A protein surface built largely from β-strands poses a mixed chemical problem. Its nonpolar side chains lie among hydroxyls, amides and backbone groups, and a partner that displaces water from them must make up for the hydrogen bonds lost. The site examined here, on the PTS sugar transporter subunit IIA from Vibrionaceae, was such a surface, and the binder was a nanobody.

Target sequence: MVIQISGGRVIATMHEVMVKLQENRATLQAQVDDISILAAAKMLVVSGGSINWSISLETDENVQALSDATGIAAKE

Starting nanobody sequence: EVQLLESGGGEVQPGGSLRLSCAASGFTFSSYLMSWYRQAPGKQREWVSTIITEEYAMYAESVKGRFTISRDNAKNTLYLQMSSLRAEDTAVYYCARGNPRIFFLDQQSGDVWGQGTLVTVKP

Modelled complex:
């Protein structure tokens, strides 16, 4: 599943999430076991890996698409 | 002008408690991640805790179970309740604002920082 965001895209499967940031040509990666999806804040949060990060998903549609692709239920 | 102003630091005995506050102004407080960092003498600044919503917070392993981060979005104030303090908790504590678009939680990636408040735990 490919989800468009400002300045990049989120690529999600039931195993992992990758965020590709176009301007920096950077890729952030996480296993789904390390993610949290925050519905009210519209954010993807990653912890438990070598670095911890968060990124805005911007819209409720993107929150739902990420939740559906990963099988991870959104919180609050 | 965006400002963060820490307070509540002081001298405390081992096992004691302190509550730090960070007053925020000049921005929509509820839209941002807020963090505490600390820097002990001669050491690199380290991440302590980040709060994203009033109900979602994360902690460094070294402070889990002893420190509680909270925020009052109506008062534009960030808090750190510290308990069971130890000598190794002695540091200058900094409040930092995290960019909601992208933020590296355990890096020094805050875009606005306070000037810090000193916490001293007597040996």
């Amino acid at each position: 599943m490919v989800i468009q965001i400002s300045g990049g895209r989120v690529i999600a499967t039931m195993h992992e999430v990758m965020v590709k940031l176009q301007e920096n040509r950077a890729t952030l990666q996480a296993q789904v076991d390390d993610i949290s999806i925050l519905a009210a804040a519209k954010m993807l949060v990653v912890s438990g890996g070598s670095i911890n990060w968060s990124i805005s998903l911007e819209t409720d549609e993107n929150v739902q698409a990420l939740s559906d692709a990963t099988g991870i239920a959104a919180k609050e | 002008e965006v400002q963060l102003l820490e307070s509540g630091g002081g001298e405390v005995q081992p096992g004691g408690s302190l509550r730090l506050s960070c007053a925020a102004s000049g921005f929509t407080f509820s839209s941002y991640l807020m963090s505490w960092y600390r820097q002990a003498p001669g050491k690199q600044r380290e991440w302590v805790s980040t709060i994203i919503t009033e109900e979602y917070a994360m902690y460094a392993e070294s402070v889990k179970g002893r420190f509680t981060i909270s925020r009052d979005n109506a008062k534009n104030t960030l808090y750190l309740q510290m308990s069971s303090l130890r000598a190794e908790d002695t540091a200058v504590y900094y409040c930092a604002r995290g960019n909601p678009r992208i933020f590296f939680l355990d890096q020094q990636s805050g875009d606005v920082w306070g000037q810090g408040t000193l916490v001293t735990v007597k040996p």

All structures and binding outcomes described here were computed predictions, and none was measured. Residues were numbered sequentially along each chain, not by an antibody convention. Each mutant was made from, and compared with, the baseline, meaning the best design up to that point.

### Arg101 to glutamine

In the binder's CDR3, p.Arg101Gln was predicted to be a roughly neutral change. Arg101 had formed a main-chain hydrogen bond with target Ser56 and had also bonded to the backbone of target Ser6. Glutamine kept only the Ser56 pairing, which suggested that neither the Ser6 bond nor the positive charge was essential. The baseline retained arginine.

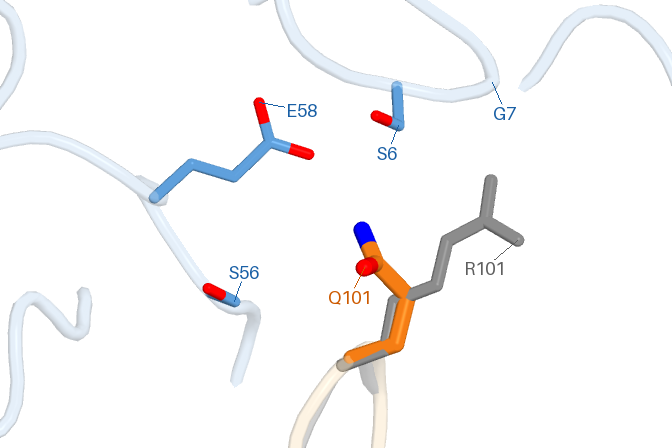
The p.Arg101Gln replacement, with the old side chain in gray, the new one in orange, and target Ser6, Gly7, Ser56 and Glu58 in blue. The close-ups each come from a single predicted structure, whose polar contacts are dashed; the text goes by what most predictions agree on, which may be fewer bonds.

### Ile102 to glutamine

With p.Ile102Gln, the modelled hold on the target loosened greatly. This CDR3 isoleucine had rested against target Ile55, whereas the mutant could not be placed reliably. An amide is costly to strip of water, and a hydrocarbon neighbor probably offered nothing in return.

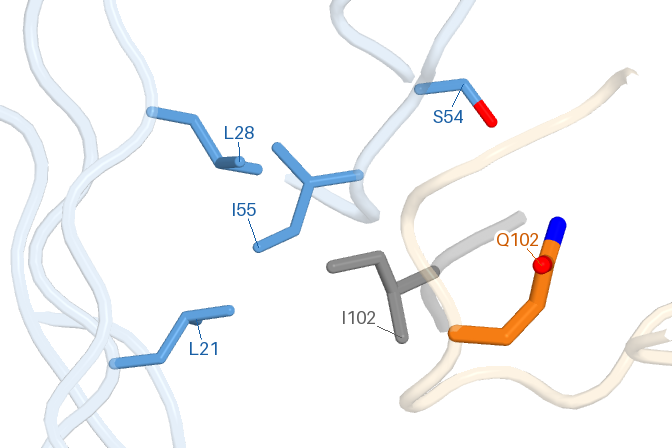
The p.Ile102Gln replacement beside target Leu21, Leu28, Ser54 and Ile55.

### Phe104 to isoleucine

When p.Phe104Ile was made in CDR3, binding was predicted to be better. The phenyl ring had lain against target Leu28, Ile51 and Trp53, while isoleucine only grazed Asn52 and Trp53. Binder Asp106 also lost a hydrogen bond to target Asn52. These sparser contacts did not explain the gain. The mutant became the baseline, and Ile104 was carried forward.

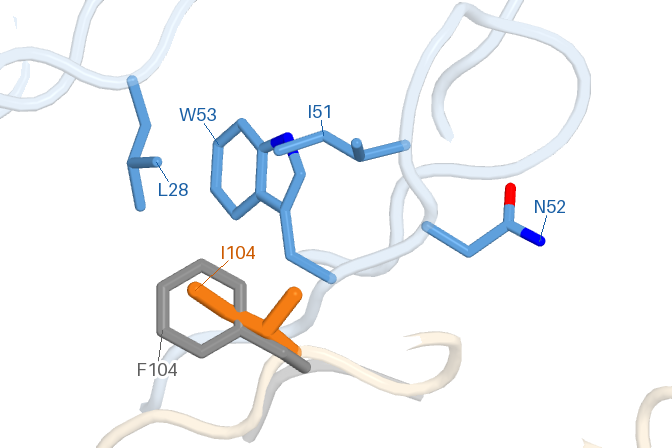
The p.Phe104Ile replacement with target Leu28, Ile51, Asn52 and Trp53.

### Ile102 to leucine

The p.Ile102Leu mutant looked, in prediction, like neither a better nor a worse binder than the baseline. There, Ile102 now met target Leu21 as well as Ile55, and leucine preserved only the Ile55 contact. Equal nonpolar volume apparently sufficed despite the shifted branch point. Isoleucine stayed in place.

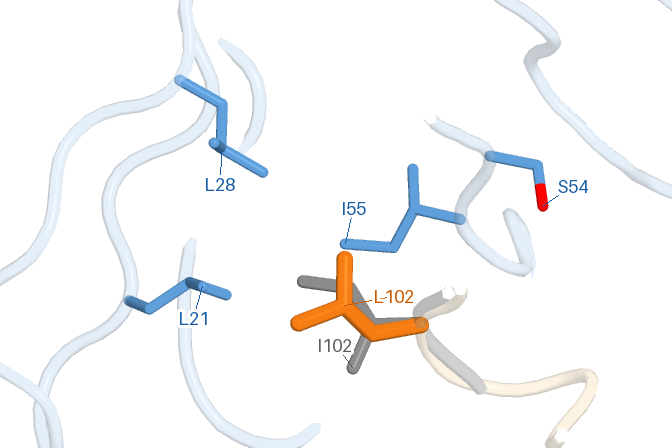
Target Leu21, Leu28, Ser54 and Ile55 around the p.Ile102Leu replacement.

### Ile104 to tyrosine

Further along CDR3, p.Ile104Tyr gave what was computed to be a worse binder. Isoleucine's glancing contacts with target Asn52 and Trp53 gave way to an uncertain placement of the nanobody. Since phenylalanine had also ranked below isoleucine, this position may have suited a compact aliphatic group better than a rigid aromatic ring.

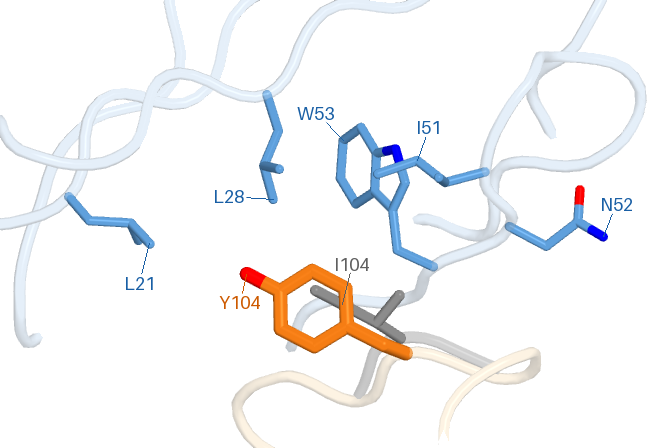
The p.Ile104Tyr replacement with target Leu21, Leu28, Ile51, Asn52 and Trp53.

### Ile102 to valine

With p.Ile102Val, the binder's predicted grip weakened. Isoleucine had reached both Leu21 and Ile55 of the target, but no dependable complex emerged for valine. Because valine keeps the β-branch and nonpolar character while losing a carbon, the likeliest shortfall was in reach or buried volume.

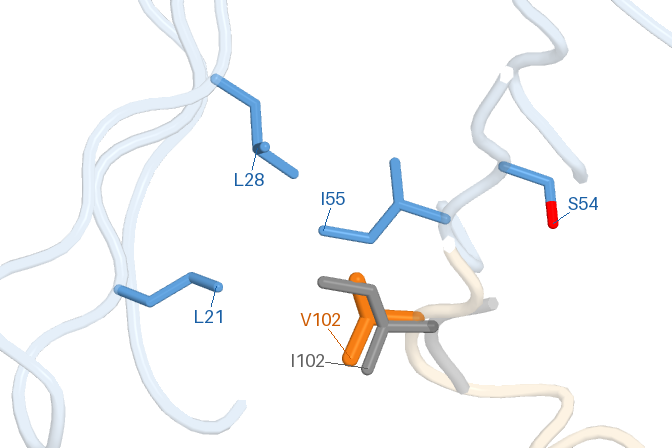
The p.Ile102Val replacement near target Leu21, Leu28, Ser54 and Ile55.

### Tyr56 to leucine

Once p.Tyr56Leu was introduced into CDR2, binding was expected to be far poorer. The tyrosine had hydrogen-bonded to target Ser36 while lying across Ser36, Leu38 and Val45. The mutant's binding geometry was unresolved. Leucine, though hydrophobic, offered neither a flat ring nor a hydroxyl, and this partly polar patch may have favored that combination.

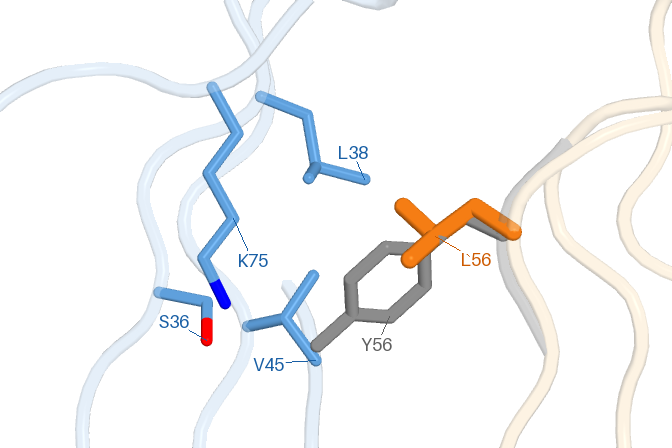
The p.Tyr56Leu mutant laid onto the baseline's pose, with target Ser36, Leu38, Val45 and Lys75.

### Ile102 to threonine

The p.Ile102Thr mutant was modelled as a much worse binder than the baseline. No trustworthy arrangement replaced isoleucine's packing against target Leu21 and Ile55. Threonine resembles valine in shape but has a hydroxyl in place of a methyl, so its larger penalty suggested a cost of polarity on top of lost length.

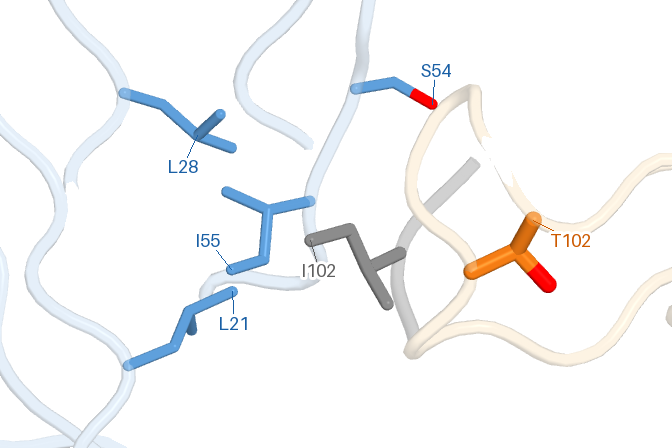
The p.Ile102Thr replacement alongside target Leu21, Leu28, Ser54 and Ile55.

### Leu33 to glutamine

In CDR1, p.Leu33Gln yielded a weaker predicted binder. Leucine had leaned on target Met43, whereas glutamine hydrogen-bonded to target Ser54. Elsewhere, binder Trp47 gained packing against target Asn52, and binder Asp106 regained its hydrogen bond to that residue. The additions seemingly did not repay the lost nonpolar contact, perhaps because interfacial hydrogen bonds largely replace existing ones to water.

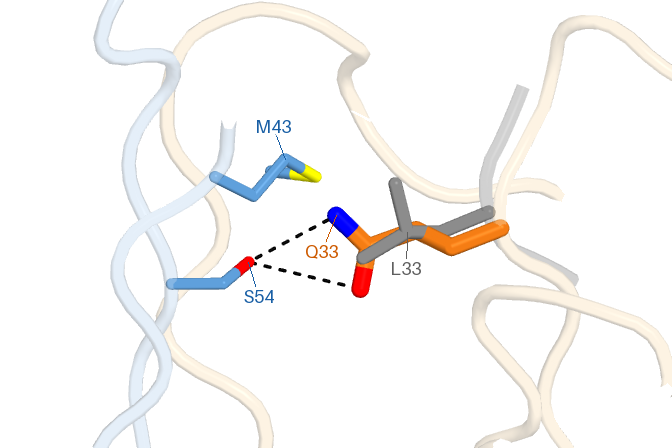
The p.Leu33Gln replacement with target Met43 and Ser54.

### Arg101 to leucine

With p.Arg101Leu, the computed hold slackened sharply. Arginine had bonded to the backbone at target Ser6 and Ser56, and the mutant had no well-defined position. Loss of charge was an unlikely cause, since glutamine had been tolerated. The position more plausibly preferred a flexible, polar-tipped side chain to a branched hydrocarbon.

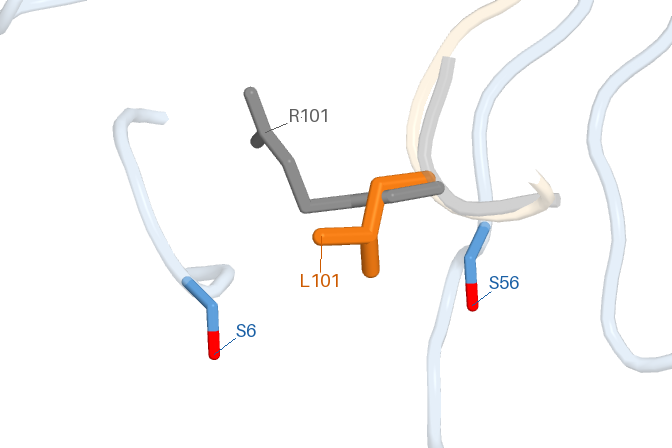
Target Ser6 and Ser56 beside the p.Arg101Leu replacement.

### Pro100 to alanine

When p.Pro100Ala was made in CDR3, predicted binding was much poorer. Proline had only brushed target Met43, Ile55 and Ser56, yet the alanine mutant could not be positioned with confidence. Such light contacts hardly accounted for the loss. Proline's ring restricts backbone rotation and may have set up the following residues to pair with the target strand.

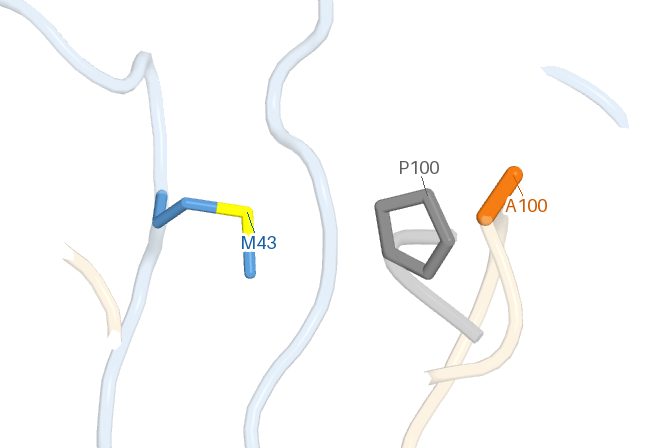
The p.Pro100Ala replacement next to target Met43.

### Pro100 to leucine

The p.Pro100Leu mutant appeared in the computation to bind far less well than the baseline. Proline's marginal contacts with target Met43, Ile55 and Ser56 were succeeded by no reliable complex. A larger nonpolar side chain thus did not stand in for the ring, consistent with a conformational role for proline.

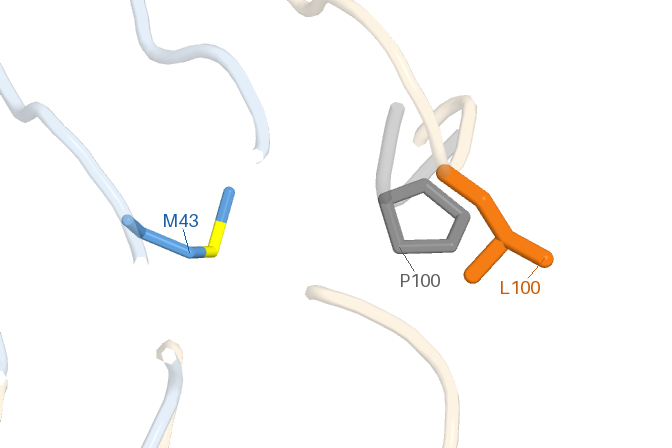
Target Met43 with the p.Pro100Leu replacement.

### Tyr56 to aspartate

Back in CDR2, p.Tyr56Asp produced a far worse binder by prediction. Tyrosine had covered target Leu38 and Val45 and bonded to Ser36, while the mutant's orientation remained doubtful. Aspartate can accept hydrogen bonds, but its short, charged side chain was probably ill suited to the hydrocarbon here. Neither polarity alone nor leucine's hydrophobicity had substituted for tyrosine.

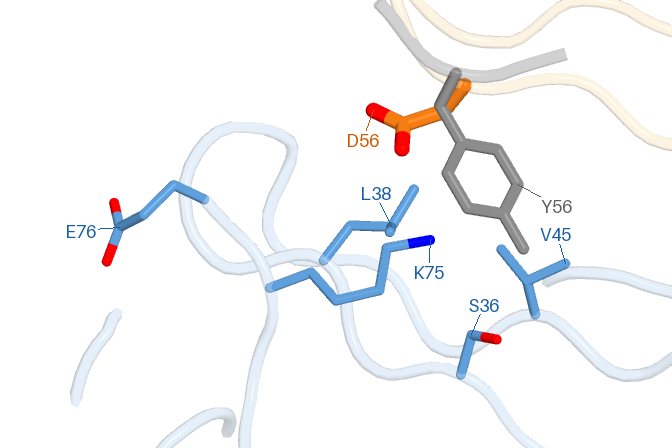
The p.Tyr56Asp replacement with target Ser36, Leu38, Val45, Lys75 and Glu76.

### Pro100 to tyrosine

With p.Pro100Tyr, the modelled association weakened greatly. Proline had skimmed target Met43, Ile55 and Ser56, but no contacts could be assigned securely to tyrosine. Small, aliphatic and aromatic replacements had now fared alike, pointing to backbone constraint more than side-chain size.

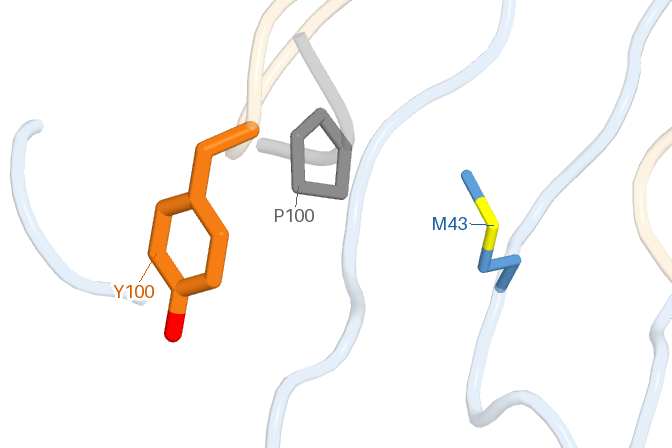
The p.Pro100Tyr replacement near target Met43.

### Leu33 to threonine

After p.Leu33Thr in CDR1, binding was expected to be poorer. Leucine had made nonpolar contact with target Met43, and the threonine mutant lacked a convincing bound arrangement. Together with the glutamine result, this suggested that the methionine was better matched by a hydrocarbon than by a polar group.

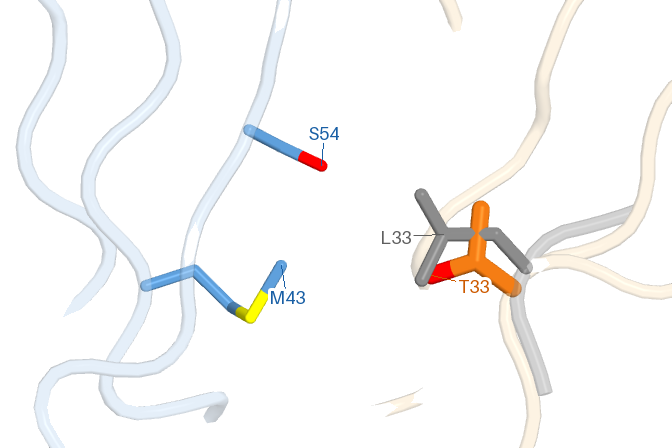
Target Met43 and Ser54 alongside the p.Leu33Thr replacement.

### Ile102 to alanine

The p.Ile102Ala mutant ranked far below the baseline in predicted binding. Isoleucine had spanned target Leu21 and Ile55, whereas alanine left the complex ill defined. The decline from isoleucine and leucine through valine to alanine was consistent with a hydrophobic space that became progressively underfilled.

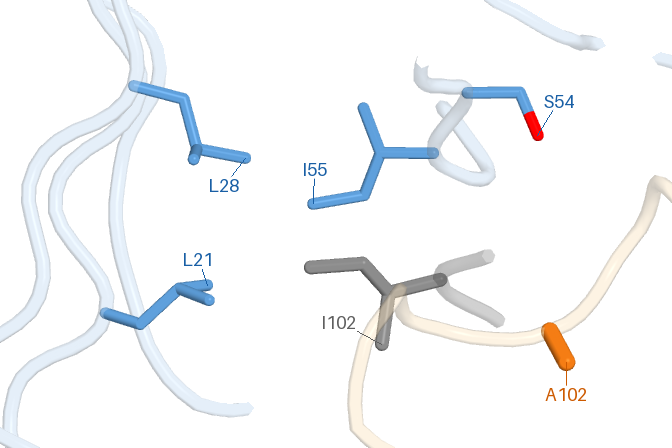
The p.Ile102Ala replacement among target Leu21, Leu28, Ser54 and Ile55.

### Leu105 to alanine

Also in CDR3, p.Leu105Ala was predicted to give a far better binder. Like leucine, alanine lay against target Asn52 and shared a main-chain hydrogen bond with it. The new contacts arose elsewhere: the binder's framework Trp47 met target Asn52, and its CDR2 Met58 met target Ser47. Removing bulk may have let the nanobody settle closer. This mutant became the baseline.

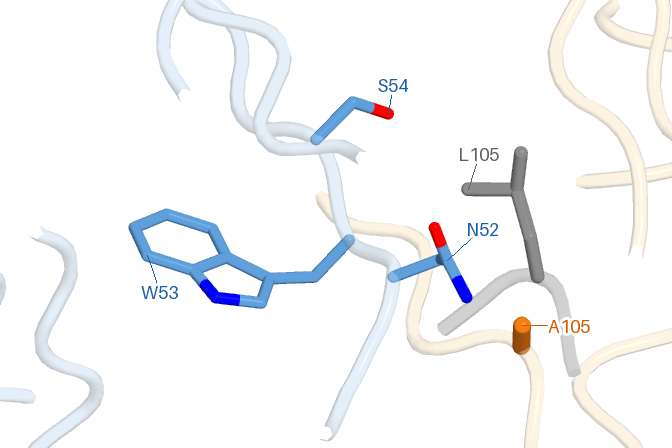
The p.Leu105Ala replacement with target Asn52, Trp53 and Ser54.

### The resulting design and the site's preferences

The best design carried p.Phe104Ile and p.Leu105Ala. It was predicted to bind far better than the start, although its modelled interface was only moderately confident.

Final nanobody sequence: EVQLLESGGGEVQPGGSLRLSCAASGFTFSSYLMSWYRQAPGKQREWVSTIITEEYAMYAESVKGRFTISRDNAKNTLYLQMSSLRAEDTAVYYCARGNPRIFIADQQSGDVWGQGTLVTVKP

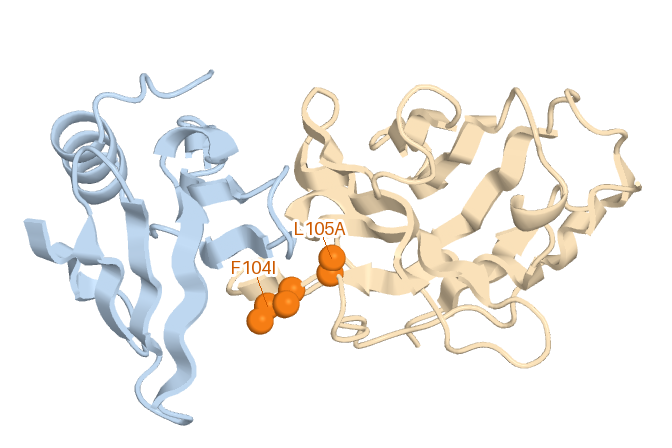
The whole final complex, with the target in pale blue, the binder in pale orange, and the side chains changed by p.Phe104Ile and p.Leu105Ala as orange spheres.

The predictions favored a CDR3 that ran along the target backbone, with binder Arg101, Phe103 and Ala105 making main-chain hydrogen bonds to target Ser56, Ser54 and Asn52, respectively. Within that loop, they favored proline at 100, a flexible polar residue at 101, and isoleucine or leucine at 102 against target Ile55. Isoleucine was preferred at 104, where it finally rested on target Leu28, and the small alanine at 105.

Outside CDR3, they favored binder Leu33 against target Met43, and binder Tyr56 for its combined packing and hydrogen bonding at target Ser36, Leu38 and Val45. Binder Trp47, Ile52 and Met58 added packing but, like Phe103, were never varied. The features to avoid in the binder, as far as the predictions went, were loss of Pro100 or Tyr56, polar groups at 33 or 102, shorter side chains at 102, aromatic rings at 104, and leucine at 101 or 105.